# Substitutions in a nanobody against a sigma factor domain protein

The target is an RNA polymerase sigma factor 70 region 4 type 2 domain-containing protein from the Parcubacteria group.

Target sequence: MKVSSTYSTILVEPVLGKLSLAYQEVFTLHHESDLTFAEISAQLGKSINTVKSQYRRALLALQKLLT

Starting nanobody, numbered sequentially along the chain: QVQLVESGGGPVEAGGSLRLSCAASGRTSKLLGMAWFRQAPGKEREFLSVLMIPIDTASIADSVKGRFTMSRDPAKITVYLQMNGLKPEDTAVYYCAAYSLSGGGGRGGLGIIADWGQGTQVTVSS

Co-folded model of the target and the binder:
Amino acid sequence: MKVSSTYSTILVEPVLGKLSLAYQEVFTLHHESDLTFAEISAQLGKSINTVKSQYRRALLALQKLLT
Amino acid sequence: QVQLVESGGGPVEAGGSLRLSCAASGRTSKLLGMAWFRQAPGKEREFLSVLMIPIDTASIADSVKGRFTMSRDPAKITVYLQMNGLKPEDTAVYYCAAYSLSGGGGRGGLGIIADWGQGTQVTVSS
């Protein structure tokens, strides 16, 4: 029988702090600051393809940490 | 908070197959990924699979690779665990988890929190 209490578990922040600083920067600008990849490209002086690649790498790194 | 509704568990004979479903609702705007875990009696919870929604990429634990596959419905926030070649040692409560971005404003950085489903029992008989 399951207890009716919430099973929410807070993963310890900063899980993101284990990413490289470059990946963390792109991820944070996209998700915390709500910047589009084009806006991140302009702000960081990186091509949009580099921004998208770093974003994908950030998510893959997070996926590995969430096992 | 993300609410999770699991289904598809039940009794099954060894060698059989089951497909578990987990539908997410509620505050899904910050949802980053979904995962499957299981817990057998007297054992620690075991990671099975995680799917990162923005890149639609799943990773699966080596212990079940080749037998279990995780996927999602592209039209809605629902993930599946396809379980083939079931064995008695697969008997466990299977849990769905949702990973969401949280904090940022209230702590010194962006974090990830998990919401958990109630679990669904899978019982594999020999």
């Amino acid at each position: 029988m399951k207890v009716s209490s919430t099973y929410s578990t807070i993963l310890v922040e900063p899980v993101l702090g284990k990413l490289s600083l470059a990946y963390q920067e792109v991820f944070t600008l996209h998700h915390e600051s709500d910047l589009t990849f084009a806006e991140i490209s302009a702000q960081l002086g990186k091509s949009i393809n580099t921004v998208k690649s770093q974003y994908r790498r950030a998510l893959l790194a997070l996926q590995k940490l969430l096992t | 908070q993300v609410q999770l509704v699991e289904s598809g568990g039940g009794p099954v004979e060894a060698g059989g197959s089951l497909r578990l479903s987990c539908a997410a609702s509620g505050r899904t705007s910050k949802l980053l990924g979904m995962a499957w875990f299981r817990q057998a009696p007297g054992k620690e919870r075991e990671f099975l699979s995680v799917l990162m929604i923005p890149i639609d990429t799943a990773s699966i634990a080596d212990s079940v690779k080749g037998r279990f596959t995780m996927s999602r419905d592209p039209a809605k926030i629902t993930v599946y665990l396809q379980m083939n070649g079931l064995k008695p040692e697969d008997t466990a409560v299977y849990y769905c988890a949702a990973y969401s971005l949280s904090g940022g404003g209230g702590r010194g950085g962006l974090g990830i929190i998990a919401d958990w489903g109630q679990g669904t029992q899978v019982t594999v008989s020999s």

All structures and outcomes here are computed predictions, unverified by measurement.

## K30R+I113Y

Does K30R+I113Y help or hurt the binder? It helps predicted binding, and both substitutions are kept. In CDR1, K30 only grazes the target, whereas the longer arginine hydrogen-bonds to the backbone of target H31. In CDR3, tyrosine brings a hydroxyl that isoleucine lacks and bonds to the backbone of target L66. The pose also shifts, and neither substitution can be credited alone.

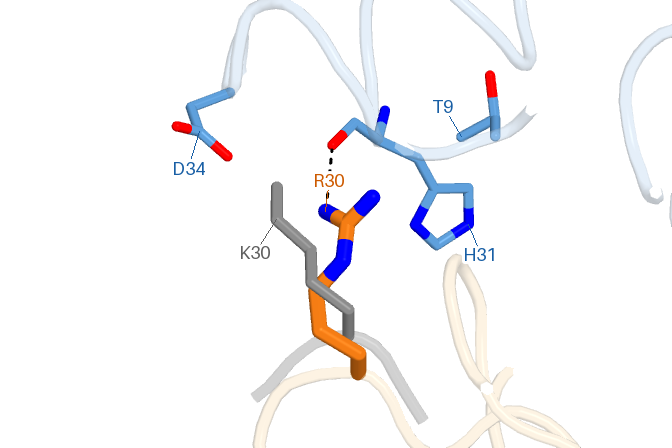
K30R near target T9, H31 and D34, with the old side chain gray, the new one orange and target residues blue. These views use one predicted model apiece and draw its polar contacts as dashes; the text follows the consensus of the predictions, so the two can differ.

## Y99W+G105E

Imagine the best design so far with Y99W+G105E. How would its affinity compare? It is predicted to be much lower, so the pair is dropped. In CDR3, tryptophan keeps tyrosine's contacts with target L62 and L66 and adds V12, while position 105 makes no lasting contact. The binder shifts and its M52 loses target L66, perhaps to accommodate the larger ring.

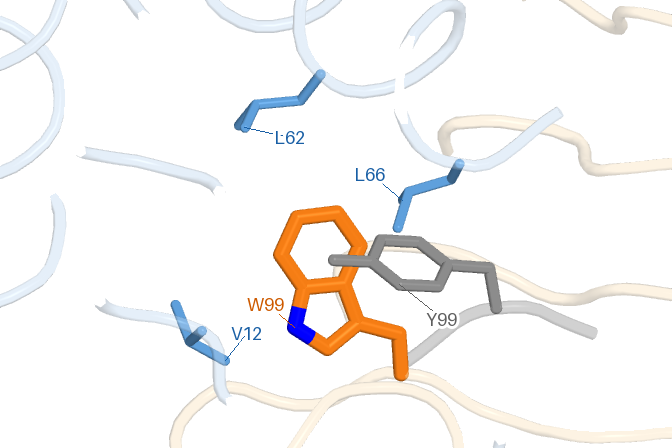
Y99W beside target V12, L62 and L66.

## S102G+I112L

Would S102G+I112L be worth keeping? Yes, modelled binding improves, and both carry forward. S102 only brushes target T9, but G102 forms a backbone hydrogen bond to target E13, possibly because glycine lets CDR3 bend more freely. L112 rests against target L66 as isoleucine did. The pose shifts, and binder R30 gives up its bond to target H31.

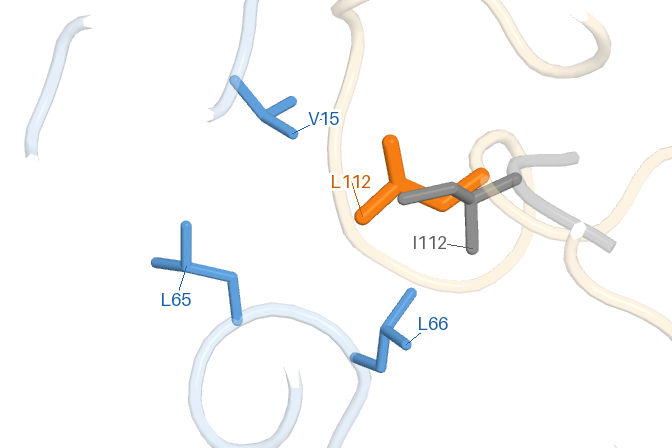
I112L beside target V15, L65 and L66.

## I53W+T57S+Y99F+G104R

Would I53W+T57S+Y99F+G104R help or hurt the interaction? It hurts badly in the prediction and is discarded. In CDR2, S57 loses threonine's hydrogen bonds to target R56 and Q63, while F99 lacks the hydroxyl that bonded to target E13. Positions 53 and 104 have no stable contact before or after. The binder moves, breaking the backbone bond from its V50 to target Q63.

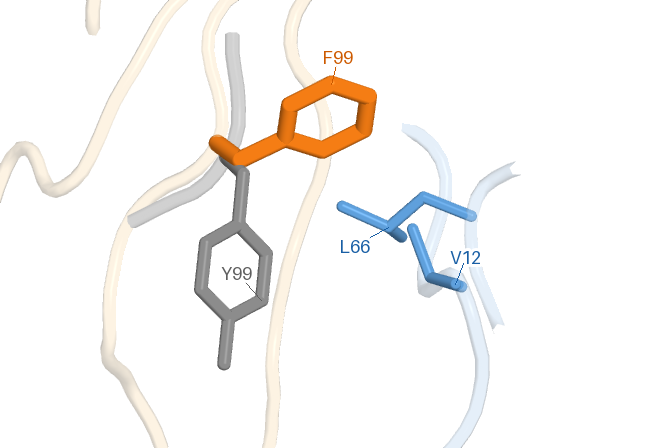
Y99F near target V12 and L66, with the old binder laid onto the new pose.

## L31I+L101V+L112I+Y113F

Is binding tighter or looser after L31I+L101V+L112I+Y113F? It is expected to be far looser, so nothing is kept. The variant cannot be placed reliably, leaving its contacts unknown. Beforehand, binder L101 lies against target V12, E13, F27 and H31, and binder Y113 bonds to target L66. Shortening the leucine and removing the hydroxyl could plausibly weaken both attachments.

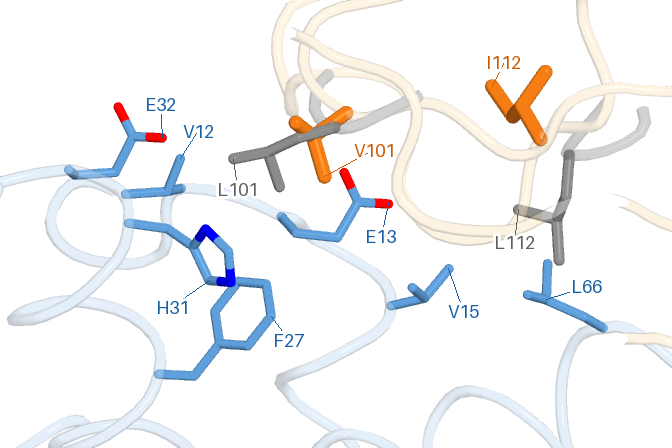
L112I and L101V laid onto the earlier pose, near target V12, E13, V15, F27, H31, E32 and L66.

## P54W+L112Y

Is the P54W+L112Y version a better binder than the best design so far? No, it is predicted to be much poorer and is set aside. Proline in CDR2 touches target Y55 and L59, and tryptophan extends this to F37, K52 and R56. However, binder Y112 trades target L66 for T9, the pose shifts, and binder R30 loses a salt bridge to target E32. Added bulk can apparently cost contacts elsewhere.

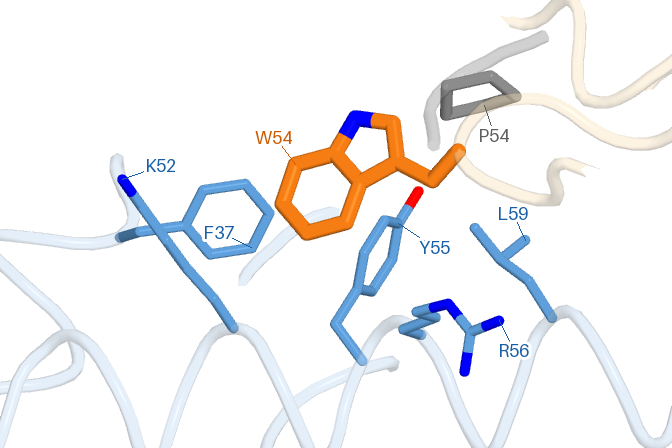
P54W among target F37, K52, Y55, R56 and L59.

## T57S+Y99F

Does T57S+Y99F alone help or hurt? Neither, as computed binding is about the same, and the pair is not adopted. S57 exchanges a hydrogen bond to target R56 for another to Q63. F99 loses its bond to target E13 but meets the nonpolar V15. These trades may roughly cancel.

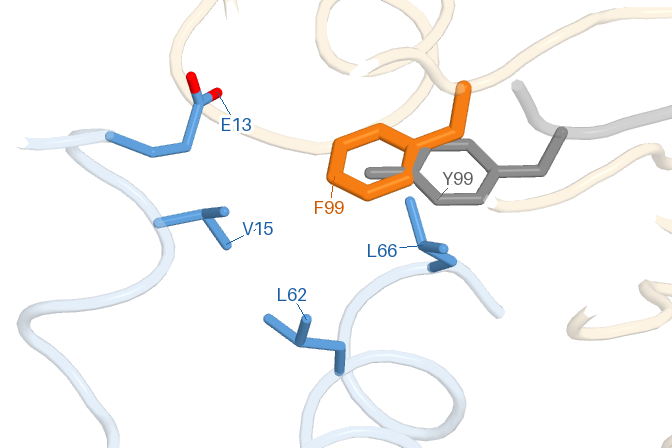
Y99F beside target E13, V15, L62 and L66.

## L31I+L32I+G33A+Y99F

Suppose the binder takes on L31I+L32I+G33A+Y99F. How would its affinity compare? Predicted affinity is higher, and this becomes the best design so far. F99 gives up the hydrogen bond to target E13 but nestles among E13, V15, L62 and L66, a largely nonpolar patch suited to a plain ring. The backbone of binder G103 now bonds to target E13.

In CDR1, I31 makes no lasting contact, I32 keeps leucine's contact with target F27, and A33 just reaches target L66. The gain belongs to the set, since no substitution is isolated.

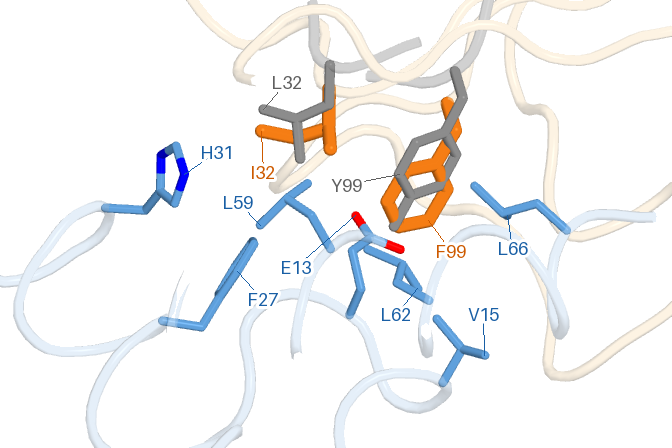
Y99F and L32I with target E13, V15, F27, H31, L59, L62 and L66.

## I55F+Y113F

Would I55F+Y113F be worth adopting? No, modelled binding declines sharply. In CDR2, F55 touches target R56, L59 and L60 just as isoleucine does. F113 stays against target L66 but cannot hydrogen-bond to its backbone. Binder V50 also loses target Q63, and binder M52 loses target L59, so extra bulk, the missing hydroxyl or both may be responsible.

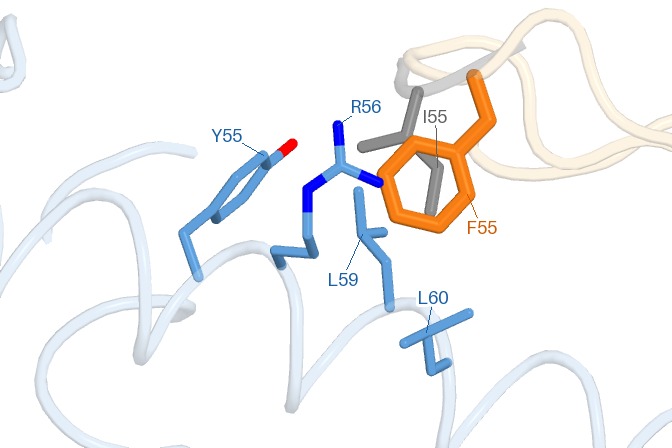
I55F beside target Y55, R56, L59 and L60.

## R30K+I32N+P54L+F99Y

Would R30K+I32N+P54L+F99Y help or hurt the interaction? It is predicted to hurt greatly and is dropped. Although still positive, K30 does not maintain arginine's salt bridge with target E32. Polar N32 only skims target F27, and L54 sits more loosely than proline on target Y55 and L59. Y99 regains its bond to target E13 as binder G103 loses its own.

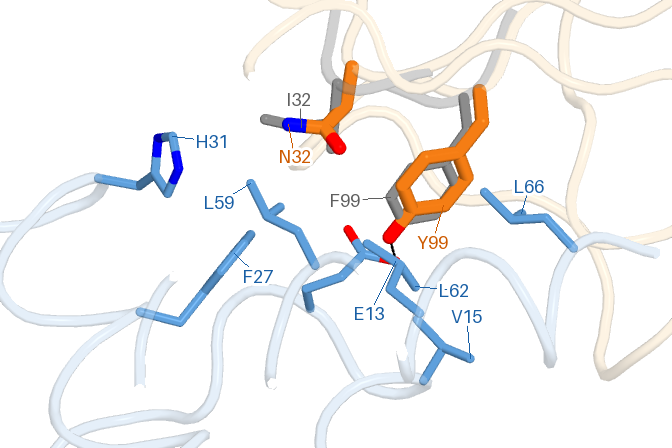
F99Y and I32N with target E13, V15, F27, H31, L59, L62 and L66.

## I32F+T57S

Tighter or looser after I32F+T57S? Much looser, by prediction, so neither is kept. F32 reaches beyond target F27 to H31, L59 and L62, and S57 adds a hydrogen bond to target Q63. Yet binder R30, V50 and M52 lose contacts with target E32, Q63 and L59, respectively. The larger ring may be disturbing the surrounding fit.

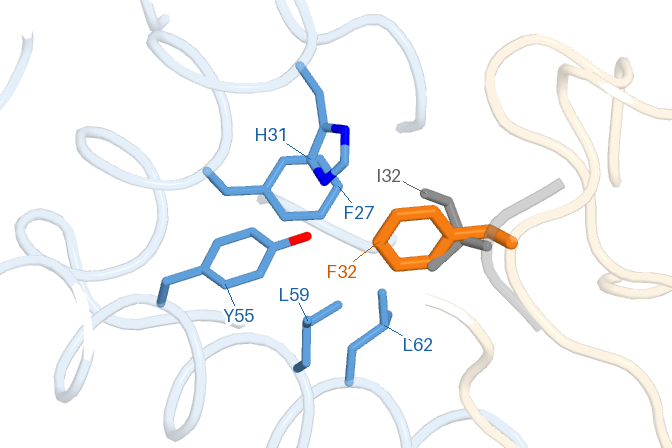
I32F among target F27, H31, Y55, L59 and L62.

## A33N+P54G

Does A33N+P54G make a better binder? No, it is computed to be far poorer and is discarded. No trustworthy pose emerges, so contacts cannot explain the result. Asparagine may be too polar where alanine approaches target L66, and glycine removes the rigid ring that rests on target Y55 and L59.

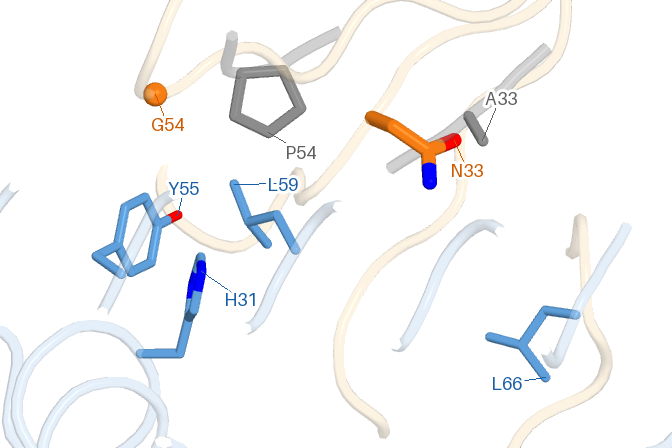
P54G and A33N laid onto the earlier pose, near target H31, Y55, L59 and L66.

## I32N+I55Y

Does I32N+I55Y help or hurt? It hurts predicted binding severely and is dropped. N32 still touches target F27 and hydrogen-bonds to H31, while the binder's new Y55 leaves target L60 for target Y55. Other polar contacts appear, but binder V50 loses target Q63 and binder P54 loses target Y55. The new bonds seem not to repay the disrupted CDR2 fit.

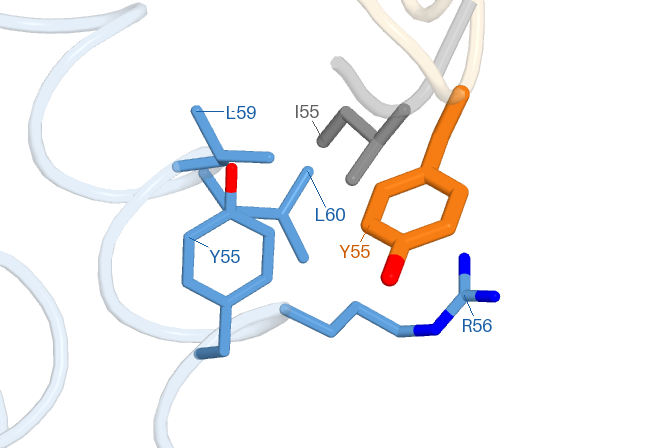
Binder I55Y beside target Y55, R56, L59 and L60.

## I32L+F99Y

Picture a version differing only by I32L+F99Y. How would its affinity compare? It is expected to be lower, so I32 and F99 stay. Either side chain at 32 touches target F27. Y99 bonds to target E13 but loses V15, and binder G103 loses its bond to target E13. The hydroxyl may compete with the loop backbone for that glutamate.

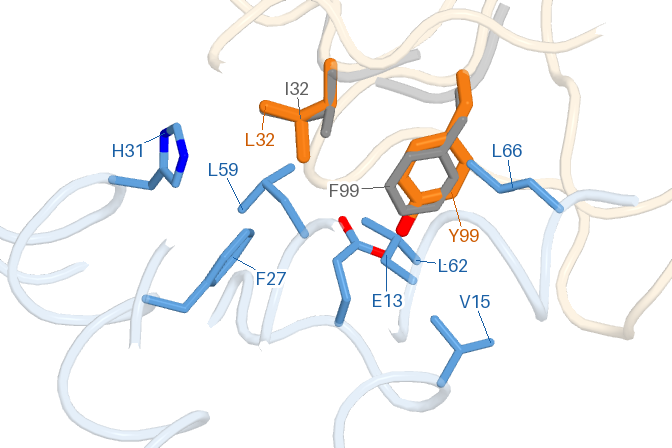
F99Y and I32L with target E13, V15, F27, H31, L59, L62 and L66.

## R30S+F99Y

Is R30S+F99Y worth keeping? No, predicted binding declines. Short, neutral serine cannot replace arginine's salt bridge to target E32, and binder I32 slips off target F27. Y99 again bonds to target E13, this time losing both V15 and L62. Either substitution could contribute.

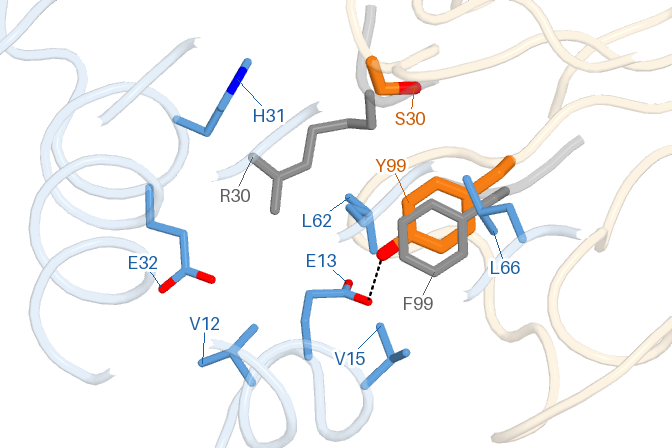
F99Y and R30S with target V12, E13, V15, H31, E32, L62 and L66.

## F99Y+L101F

Would F99Y+L101F help or hurt? It hurts the modelled interaction and is not adopted. F101 keeps target F27 and H31 but trades V12 for E13 and E32, charged neighbors less suited to a nonpolar ring. Binder R30 loses its salt bridge, and binder Y99 once more replaces G103 in bonding to target E13.

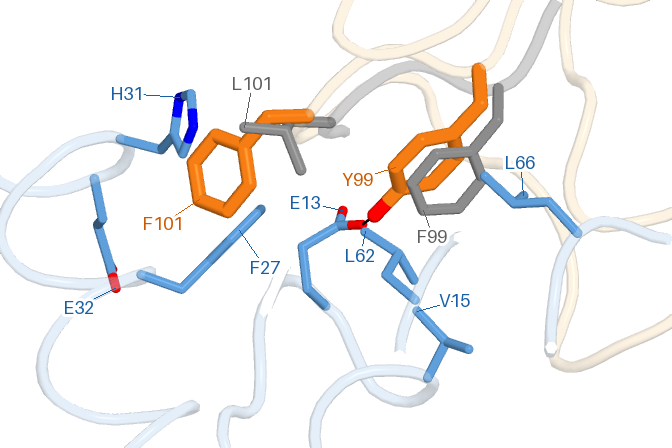
L101F and F99Y with target E13, V15, F27, H31, E32, L62 and L66.

## S100D+G103R

Is binding tighter or looser with S100D+G103R? It is predicted to be looser, so the pair is dropped. Position 100 still only grazes target E13, and R103 retains the backbone bond to it. The contacts do not explain this step, although aspartate near a glutamate could bring repulsion.

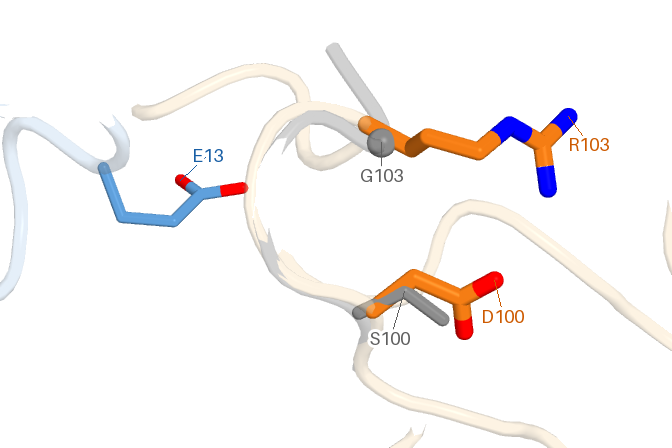
G103R and S100D beside target E13.

## F99R+Y113F

Does the F99R+Y113F version outdo the best design so far? No, its computed binding is much poorer, and it is rejected. R99 forms a salt bridge with target E13 but abandons V15, L62 and L66. F113 loses the bond to target L66's backbone, and CDR2 contacts fall away too. A charge pair appears insufficient to offset these losses.

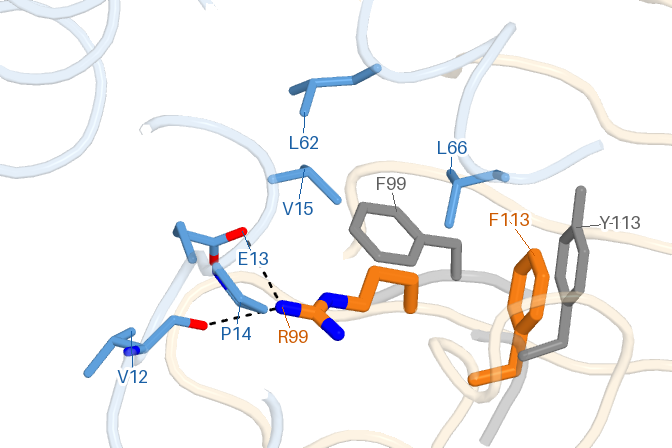
F99R and Y113F with target V12, E13, P14, V15, L62 and L66.

## The resulting design and what the target favors

The best design overall carries K30R+L31I+L32I+G33A+Y99F+S102G+I112L+I113Y. It is predicted to bind far better than the start, with a confidently modelled interface.

Final sequence: QVQLVESGGGPVEAGGSLRLSCAASGRTSRIIAMAWFRQAPGKEREFLSVLMIPIDTASIADSVKGRFTMSRDPAKITVYLQMNGLKPEDTAVYYCAAFSLGGGGGRGGLGLYADWGQGTQVTVSS

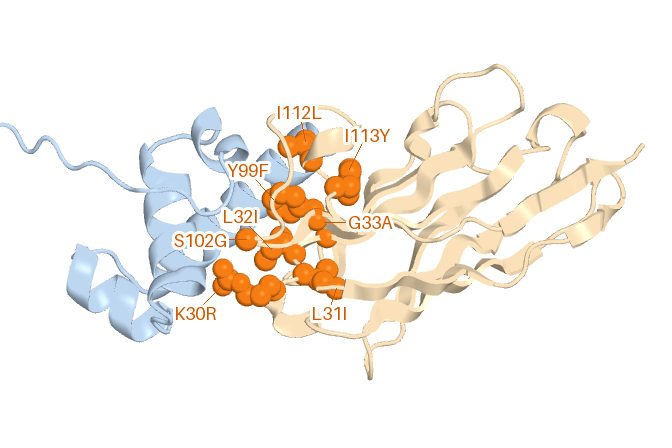
The whole final complex, with the target pale blue, the binder pale orange and side chains that differ from the start as orange spheres.

The predictions favor covering the target's nonpolar surface with moderately sized side chains. Binder F99 and L112 meet target V15 and L66, while binder I32 and L101 meet target F27. The binder's M52, P54 and I55 lie along the helical stretch from target Y55 to L66.

Around this core, they favor specific polar links: arginine at binder position 30 for target E32, tyrosine at 113 for the backbone of target L66, and glycines at 102 and 103, whose backbones engage target E13. The backbones of binder V50 and T57 hold target Q63.

They disfavor designs with bulky aromatics at binder positions 32, 54, 55, 101 or 112, asparagine at 32 or 33, tryptophan or arginine at 99, or the loss of P54, R30 or the Y113 hydroxyl. Because every step combines substitutions, these preferences are inferences. Across the steps, the predictions generally favor preserving the existing fit over new contacts that displace it.